The target is an MmcQ/YjbR family DNA-binding protein from a Verrucomicrobiales bacterium.

Target sequence: MVDSKPVQFIRGTATALPEVEEGSVCNKTAFKAGKKNFLFLGSDGEGYDVKLKLQESLEEAAEFSTGQGESINVGSNGWVDLEFSHDKSLPQPVLVRWIRESYQLLVPRKLHSKLEGN

Starting antibody Fv, with heavy chain (HC) and light chain (LC) each numbered sequentially: VH: EVQLVESGGGLVQPGGSLRLSCAASGFTIRDYYMHWVRQAPGKGLEWVASISIKGGRRSYADSVKGRFTISADTSKNTAYLQMNSLRAEDTAVYYCARLMQYTYRGGRILPQGEYWGQGTLVTVSS VL: DIQMTQSPSSLSASVGDRVTITCRASQSIDDELAWYQQKPGKAPKLLIYSASSLESGVPSRFSGSRSGTDFTLTISSLQPEDFATYYCQQLFDFPRLTFGQGTKVEIK

Co-folded model of the target and the binder:
């Protein structure tokens, strides 16, 4: 199975972070570091889904909920679920920022020393 | 006032088909996930299917995947569950629901409420 | 799928008793758990969302708490109208949802 371009980008962005390991949770890939999951990525024939945690970017996430072809669900504690068809994606700079934010919120600080621009 | 009204239940033979409807009022279903949850007589609640109308994504429980199709018609503000190849174990009260979702407003995450219909009975019996 | 193991399956208690119902998730679900009350012939009614937040209009005798993957619904002083079946539900794997099998509370 060949991942769609958005899925390839998300996986590549997540695995480039320090000490990231991939696991499996239900039917999704769980990305973790320091035994903390910070990103969940699911994919099927209809599209893909992303679950990550935000704090400072929550307003930005709510603004994207008005876009076409995406469904964004903001949970009660900052977990955000995104769903897209395979031909759609958030802008890549946004994905990079949100994935890094989730990592910073959930992964122990001792691993953060390897992050750039933070 | 938010209301969800299910219809289309009834008696059907195994292998048959039914289409359930969930008419919504008091909100625009395009902006929310809509869900079907069923309950067999004397049993617990079982999630069946969900649709993100805006996102076009549909999700199904393994027990119904390939047999059931969730859909929506935004011009009628109505969600549907097309049930094919029905089995005796599909006998249940079927609820539609708009489960809890949140919005972000004024710097706060705000709950938007949760709503259920009263259910429609589907009986699959030979 | 995330499994929700609810206990007990049923219990009997007197008016005024403290009642505790538990759910265990098969993995971490953060605070994304809801508790429902269901009376015979009626749709489920949301009591608690986000593990511990009380839904509008729900009496304060209901409360929810979390310890790791263990979640608890407590009724501090059971009332006659609390005779019902209670369900937990995870929302972490949204939109794929999982309910516990239910706990029937009978009032003596």
């Amino acid at each position: 199975m060949v991942d769609s371009k958005p899925v390839q980008f998300i996986r590549g962005t997540a695995t480039a972070l320090p000490e990231v390991e991939e696991g499996s949770v239900c039917n999704k890939t769980a990305f973790k570091a320091g035994k903390k999951n910070f990103l969940f990525l699911g994919s099927d024939g209809e599209g893909y889904d992303v679950k990550l945690k935000l704090q400072e970017s929550l307003e930005e996430a709510a603004e994207f909920s008005t876009g076409q072809g995406e469904s964004i669900n903001v949970g009660s504690n900052g977990w955000v679920d995104l769903e897209f068809s395979h031909d759609k994606s958030l802008p890549q700079p946004v994905l990079v920022r949100w994935i890094r934010e989730s990592y910073q919120l959930l992964v122990p600080r001792k691993l953060h020393s390897k992050l750039e621009g933070n | 006032e938010v209301q969800l009204v299910e219809s289309g239940g009834g008696l059907v033979q195994p292998g048959g088909s039914l289409r359930l409807s969930c008419a919504a009022s008091g909100f625009t279903i395009r902006d929310y996930y809509m869900h079907w949850v069923r309950q067999a007589p004397g049993k617990g609640l079982e999630w069946v299917a969900s649709i993100s109308i805006k996102g076009g994504r549909r999700s199904y429980a393994d027990s119904v995947k390939g047999r059931f199709t969730i859909s929506a018609d935004t011009s009628k503000n109505t969600a549907y569950l097309q049930m094919n190849s029905l089995r005796a174990e599909d006998t249940a009260v079927y609820y539609c629901a708009r489960l809890m979702q949140y919005t972000y407003r004024g710097g706060r995450i705000l709950p938007q409420g949760e709503y259920w219909g009263q259910g429609t009975l589907v009986t699959v019996s030979s | 799928d995330i499994q929700m193991t609810q206990s007990p399956s049923s219990l009997s208690a007197s008016v005024g008793d403290r009642v505790t119902i538990t759910c265990r998730a098969s993995q971490s679900i953060d605070d994304e758990l809801a508790w429902y009350q269901q009376k015979p012939g009626k749709a489920p009614k949301l009591l608690i969302y986000s593990a511990s937040s009380l839904e509008s209009g729900v009496p304060s005798r209901f409360s929810g708490s979390r310890s790791g993957t263990d979640f608890t619904l407590t009724i501090s002083s059971l009332q006659p109208e609390d005779f019902a079946t209670y369900y937990c539900q995870q929302l972490f794997d949204f939109p794929r949802l999982t309910f516990g099998q239910g706990t029937k509370v009978e009032i003596k």

The structures and binding effects described here are computed predictions, not measurements.

## Step 1: HC Ser52Glu

HC Ser52, in CDR-H2, hydrogen-bonds to target Ser71. The mutation probably leaves the binder holding the target far less tightly, and it is not kept. No reliable pose emerges, but a longer, negative side chain may fit poorly near target Glu83.

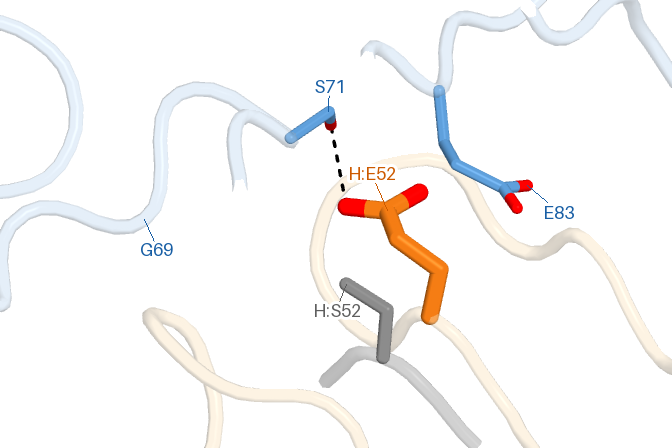
HC Ser52Glu near target Gly69, Ser71 and Glu83, with the old side chain gray, the new one orange and target residues blue. These views use one predicted model apiece and draw its polar contacts as dashes; the description keeps to bonds found in a majority of the models.

## Step 2: LC Ser50Arg

LC Ser50, in CDR-L2, hydrogen-bonds to target Ser76. The variant is predicted to fall far short of the working design and is dropped. Its placement is uncertain, though arginine may be too bulky here.

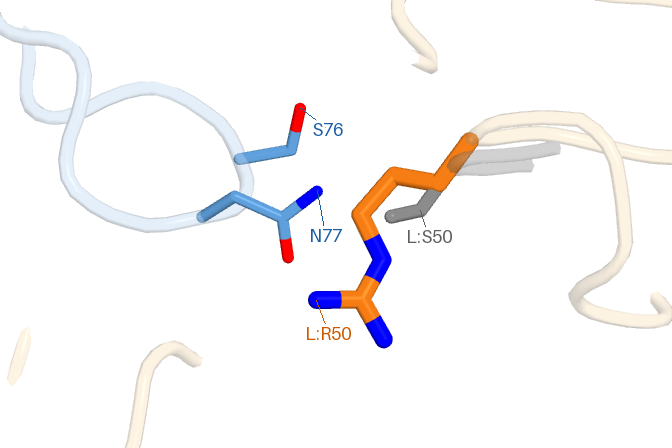
LC Ser50Arg with target Ser76 and Asn77.

## Step 3: HC Tyr104Asp

HC Tyr104, in CDR-H3, rests against Leu58 and Glu59 of a target helix. The variant is modelled as a much worse binder, so tyrosine stays. There is no dependable pose, but aspartate would plausibly cover the leucine poorly and repel the glutamate.

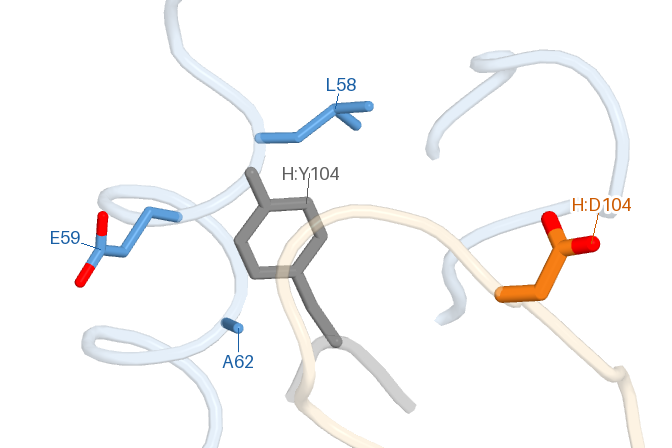
HC Tyr104Asp laid onto the earlier design's pose, with target Leu58, Glu59 and Ala62.

## Step 4: HC Arg57Lys, HC Tyr102Thr and LC Phe92Arg

HC Arg57 forms salt bridges with target Asp44 and Asp49, hydrogen-bonds to the Tyr48 backbone and lies against Glu46, Gly47, Tyr48 and Glu83. HC Tyr102 covers target Val74, Gly75 and Ser76. LC Phe92 sits against target Phe40, Lys51 and Trp79, and its backbone hydrogen-bonds to Lys51.

Following these mutations, binding is expected to be far weaker, and none is kept. With no trustworthy pose and several contact sites altered together, the loss cannot be assigned to any one.

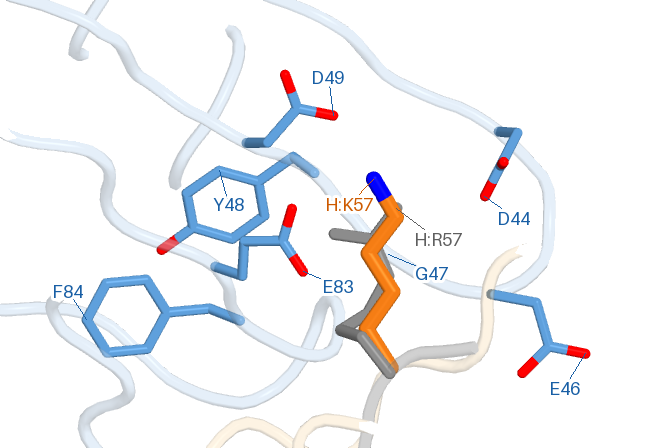
HC Arg57Lys with target Asp44, Glu46, Asp49 and Glu83.

## Step 5: HC Ile109Asn

HC Ile109, in CDR-H3, contacts target Leu58 and Ser76. The mutation seems to matter little for predicted binding, and isoleucine stays. Asparagine gives up Leu58 but remains against Ser76 and hydrogen-bonds to its backbone, perhaps an even trade.

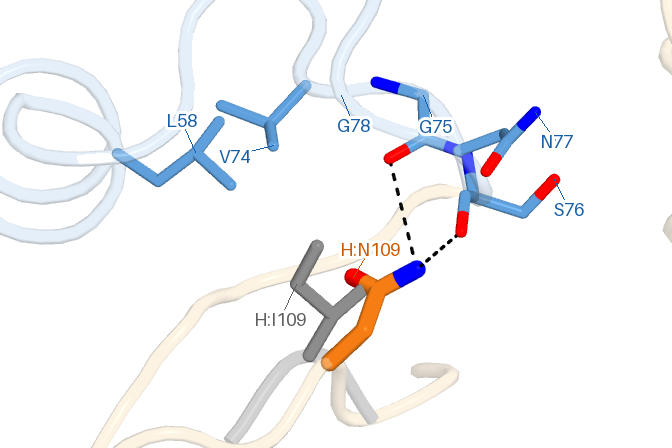
HC Ile109Asn with target Leu58 and Val74 through Gly78.

## Step 6: HC Gly56Ile

HC Gly56, in CDR-H2, only grazes target Glu46. The mutation probably makes binding far tighter, and this variant becomes the working design.

Isoleucine nestles against target Gly69, Glu70, Ser71, Phe84 and Ser85, apparently filling space that glycine leaves empty. Nearby, HC Arg57 gains a salt bridge to target Glu83, while HC Ser52 loses its hydrogen bond to Ser71.

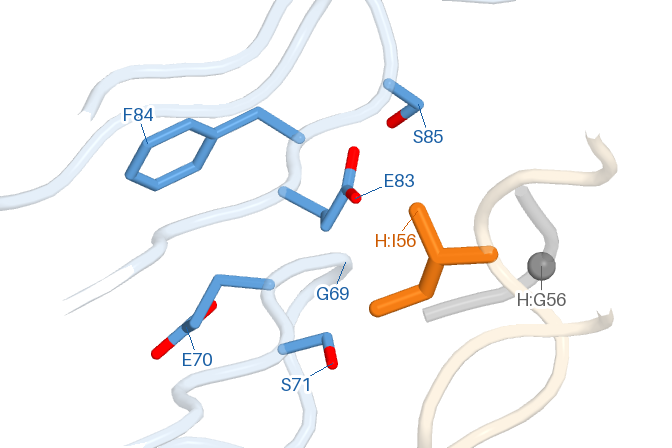
HC Gly56Ile with target Gly69, Glu70, Ser71, Phe84 and Ser85.

## Step 7: HC Arg58Thr

HC Arg58 lies against target Glu46, holding it with a salt bridge and a backbone hydrogen bond. The variant is predicted to underperform the working design and is set aside.

Threonine keeps the backbone bond but replaces the salt bridge with a neutral hydrogen bond. HC Ile56 also shifts from target Ser71 and Phe84 toward Gln68. Either change could account for the loss.

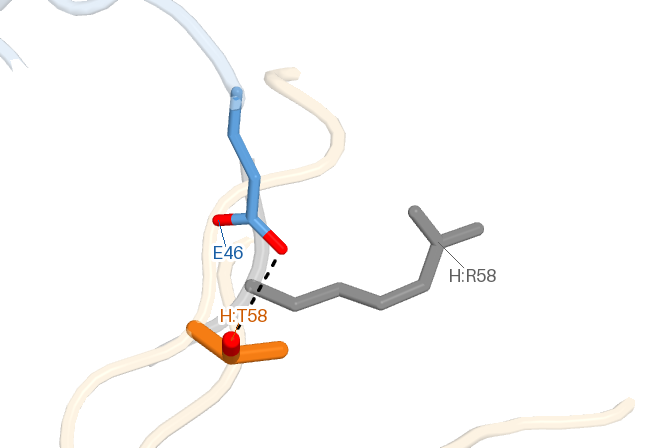
HC Arg58Thr with target Glu46.

## Step 8: HC Ile53Pro, HC Arg58Thr and HC Arg105Gln

HC Ile53 rests on target Ser71 and hydrogen-bonds to it through the backbone. HC Arg58 pairs with target Glu46, and HC Arg105 has no lasting contact. The variant is modelled as a better binder, and all these mutations enter the working design.

HC Pro53 only brushes target Ser71 and Asn73, HC Thr58 hydrogen-bonds to Glu46, and HC Gln105 stays clear of the target. New hydrogen bonds link HC Tyr33 to target Asn73, and HC Lys54 to Thr66 and the Gly67 backbone. Since HC Arg58Thr alone is unfavorable, the gain presumably depends on one or both companions. Proline may reshape CDR-H2, but its effect is not isolated.

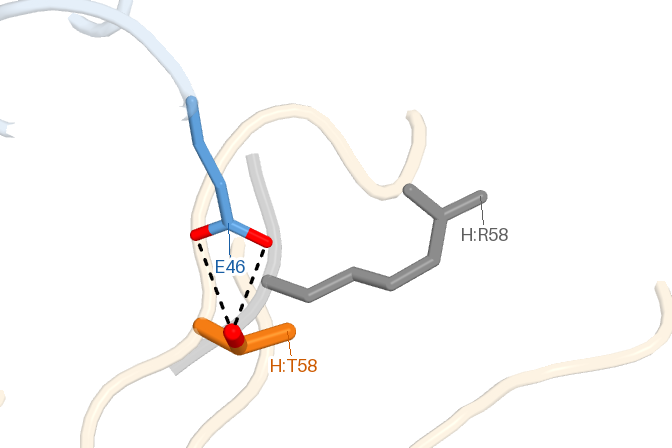
HC Arg58Thr with target Glu46.

## Step 9: HC Tyr33Phe

HC Tyr33, in CDR-H1, lies against target Asn73 and Glu83 and hydrogen-bonds to both. Following the mutation, binding is expected to weaken, so tyrosine stays. Phenylalanine still touches Glu83 but makes neither bond, which suggests that the hydroxyl matters on this polar surface.

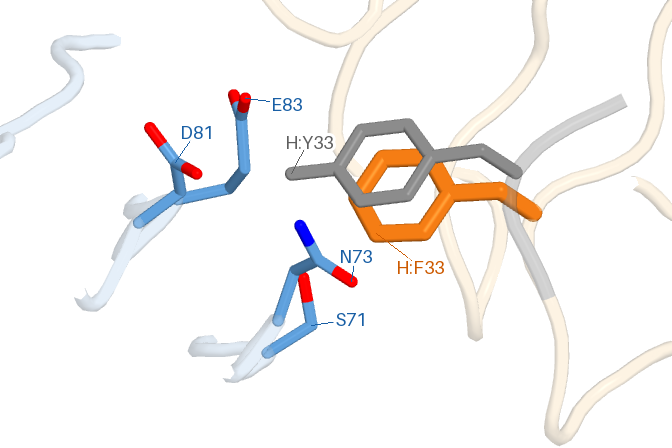
HC Tyr33Phe with target Ser71, Asn73, Asp81 and Glu83.

## Step 10: HC Arg57Trp

HC Arg57 now forms salt bridges with target Asp44, Asp49 and Glu83, and still bonds to the Tyr48 backbone. The mutation seems to hurt predicted binding badly and is dropped. Tryptophan lies against target Glu46, Gly47 and Glu83 through Ser85, but a neutral ring probably cannot replace a positive charge in this acidic cluster.

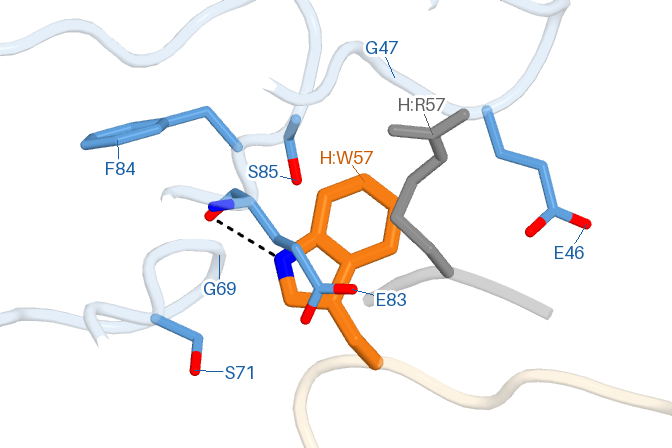
HC Arg57Trp with target Glu46, Gly47, Glu83, Phe84 and Ser85.

## Step 11: LC Asp30Val

LC Asp30, in CDR-L1, forms a salt bridge with target Lys53 and a hydrogen bond with Trp79. The mutation probably loosens binding greatly, so aspartate stays. Valine touches Trp79 but makes neither bond, and some HC hydrogen bonds also disappear. This site appears to need a polar partner.

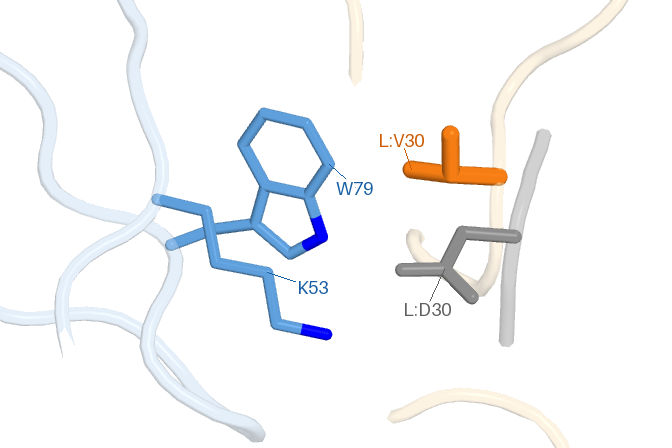
LC Asp30Val with target Lys53 and Trp79.

## Step 12: LC Phe94Ser

LC Phe94, in CDR-L3, has been off target Asn73 since step 8 and only skims Lys28. The variant is predicted to outperform the working design and replaces it. Serine also just skims Lys28, and LC Asp30 loses its salt bridge to target Lys53, so the contacts do not explain the gain.

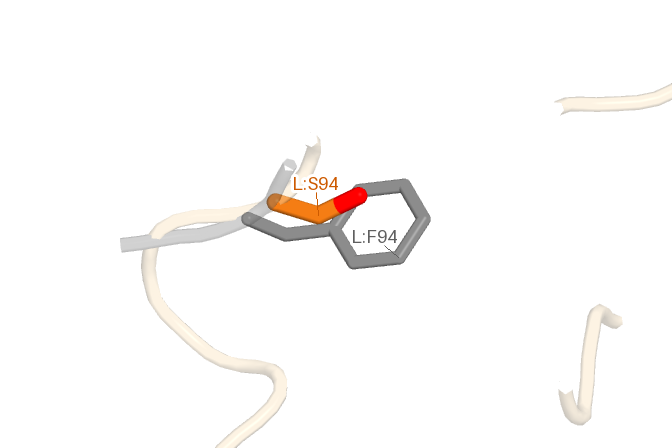
LC Phe94Ser, with no target residue close enough to draw.

## Step 13: HC Ile109Val

HC Ile109 now rests against target Val74 and Asn77. The variant is modelled as about as good a binder, and the working design is unchanged. Valine makes only glancing contact with target Leu58 and Val74 through Ser76. Together with the asparagine result, this suggests that close packing here contributes little.

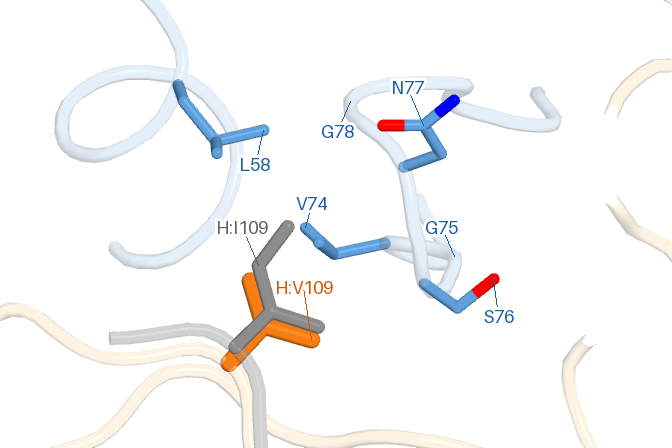
HC Ile109Val with target Leu58 and Val74 through Gly78.

## Step 14: HC Ile56Gly

HC Ile56 fits against target Gly69, Glu70, Ser71, Glu83 and Phe84. Following this reversion, binding is expected to be far weaker, so isoleucine stays. Glycine scarcely reaches Glu83, and HC Tyr33 loses its hold on that residue. The result mirrors step 6 and supports the value of filling this space.

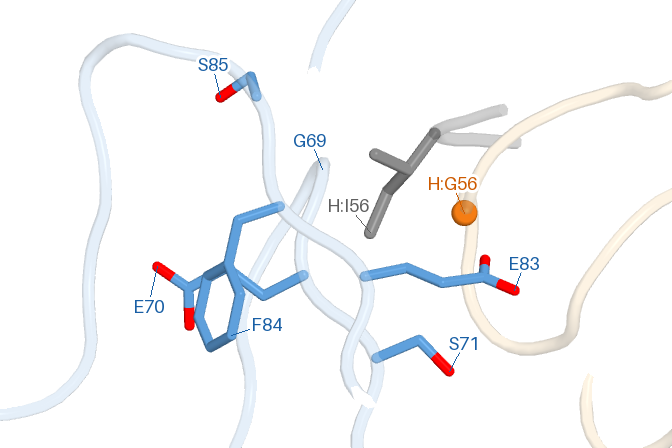
HC Ile56Gly with target Gly69, Glu70, Ser71, Glu83 and Phe84.

## Step 15: HC Arg57Tyr

HC Arg57 still pairs with target Asp44, Asp49 and Glu83. The mutation seems to cost a great deal of predicted affinity and is not kept. Tyrosine contacts target Asp44, Gly47, Tyr48 and Asp49 and hydrogen-bonds to Asp49. As with tryptophan, the missing salt bridges are the likely problem.

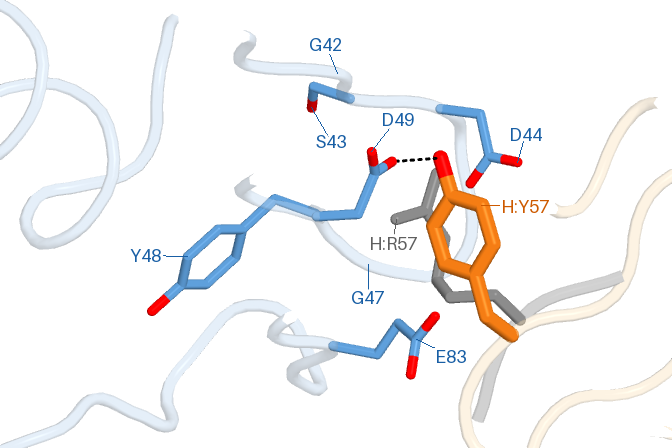
HC Arg57Tyr with target Asp44, Gly47, Tyr48, Asp49 and Glu83.

## Step 16: HC Ser52Ile, HC Ile56Ser and HC Tyr104Val

HC Ser52 touches target Glu83, HC Ile56 fills the space by Ser71 and Phe84, and HC Tyr104 covers Leu58, Glu59, Ala62 and Val74. Together the mutations probably leave binding far weaker, and none is kept.

HC Ile52 contacts target Ser71 instead, HC Val104 keeps the tyrosine's partners, and HC Ser56 makes no sustained contact. Step 14 makes the loss of HC Ile56 a plausible cause, though the effects are not separated here.

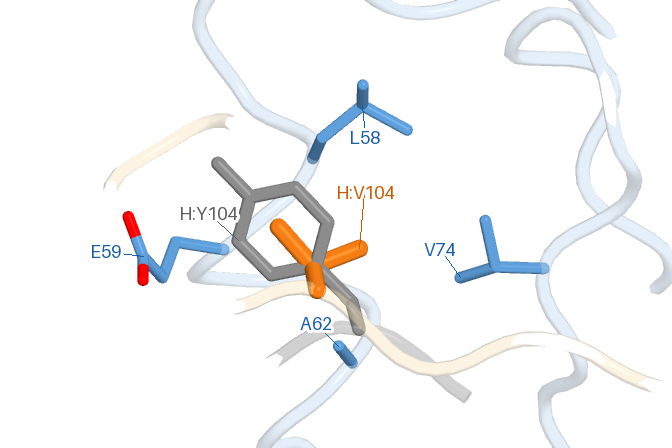
HC Tyr104Val with target Leu58, Glu59, Ala62 and Val74.

## The resulting design

The best design overall is the one from step 12, carrying HC Ile53Pro, Gly56Ile, Arg58Thr and Arg105Gln, plus LC Phe94Ser. It is predicted to bind far better than the starting design, with a confidently modelled interface.

Final sequence: VH: EVQLVESGGGLVQPGGSLRLSCAASGFTIRDYYMHWVRQAPGKGLEWVASISPKGIRTSYADSVKGRFTISADTSKNTAYLQMNSLRAEDTAVYYCARLMQYTYQGGRILPQGEYWGQGTLVTVSS VL: DIQMTQSPSSLSASVGDRVTITCRASQSIDDELAWYQQKPGKAPKLLIYSASSLESGVPSRFSGSRSGTDFTLTISSLQPEDFATYYCQQLFDSPRLTFGQGTKVEIK

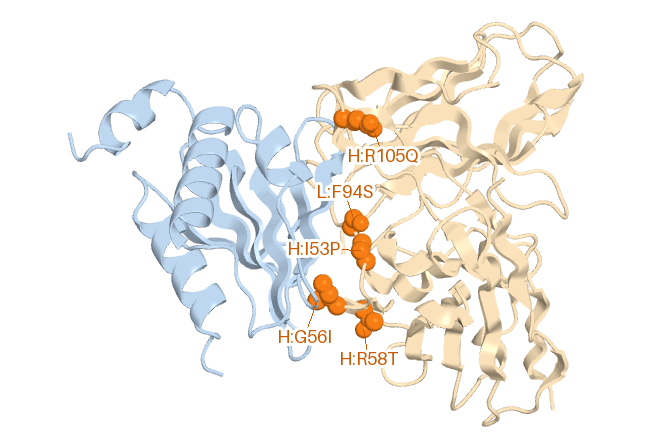
The final complex, with the target pale blue, the binder pale orange and side chains that differ from the start as orange spheres.

## What this target wants

The predictions favor a CDR-H2 with isoleucine at HC 56, filling the space by target Gly69 through Ser71 and Phe84, and arginine at HC 57, facing Asp44, Asp49 and Glu83. They also favor the tyrosine hydroxyl at HC 33 for target Asn73 and Glu83, aspartate at LC 30 beside Trp79, and nonpolar cover from HC 104 over Leu58. Small serines suit HC 52, LC 50 and LC 94, while HC 109 is tolerant.

LC Phe92 against target Phe40 and Trp79, HC Tyr102 against Gly75 and Ser76, and the salt bridges from LC Glu32 to target Lys51 and LC Asp93 to Lys28 all persist, though none is tested alone.

The predictions disfavor glycine at HC 56, aromatics at HC 57, acids at HC 52 or HC 104, arginine at LC 50 and valine at LC 30. Threonine at HC 58 is favored only alongside its step 8 companions.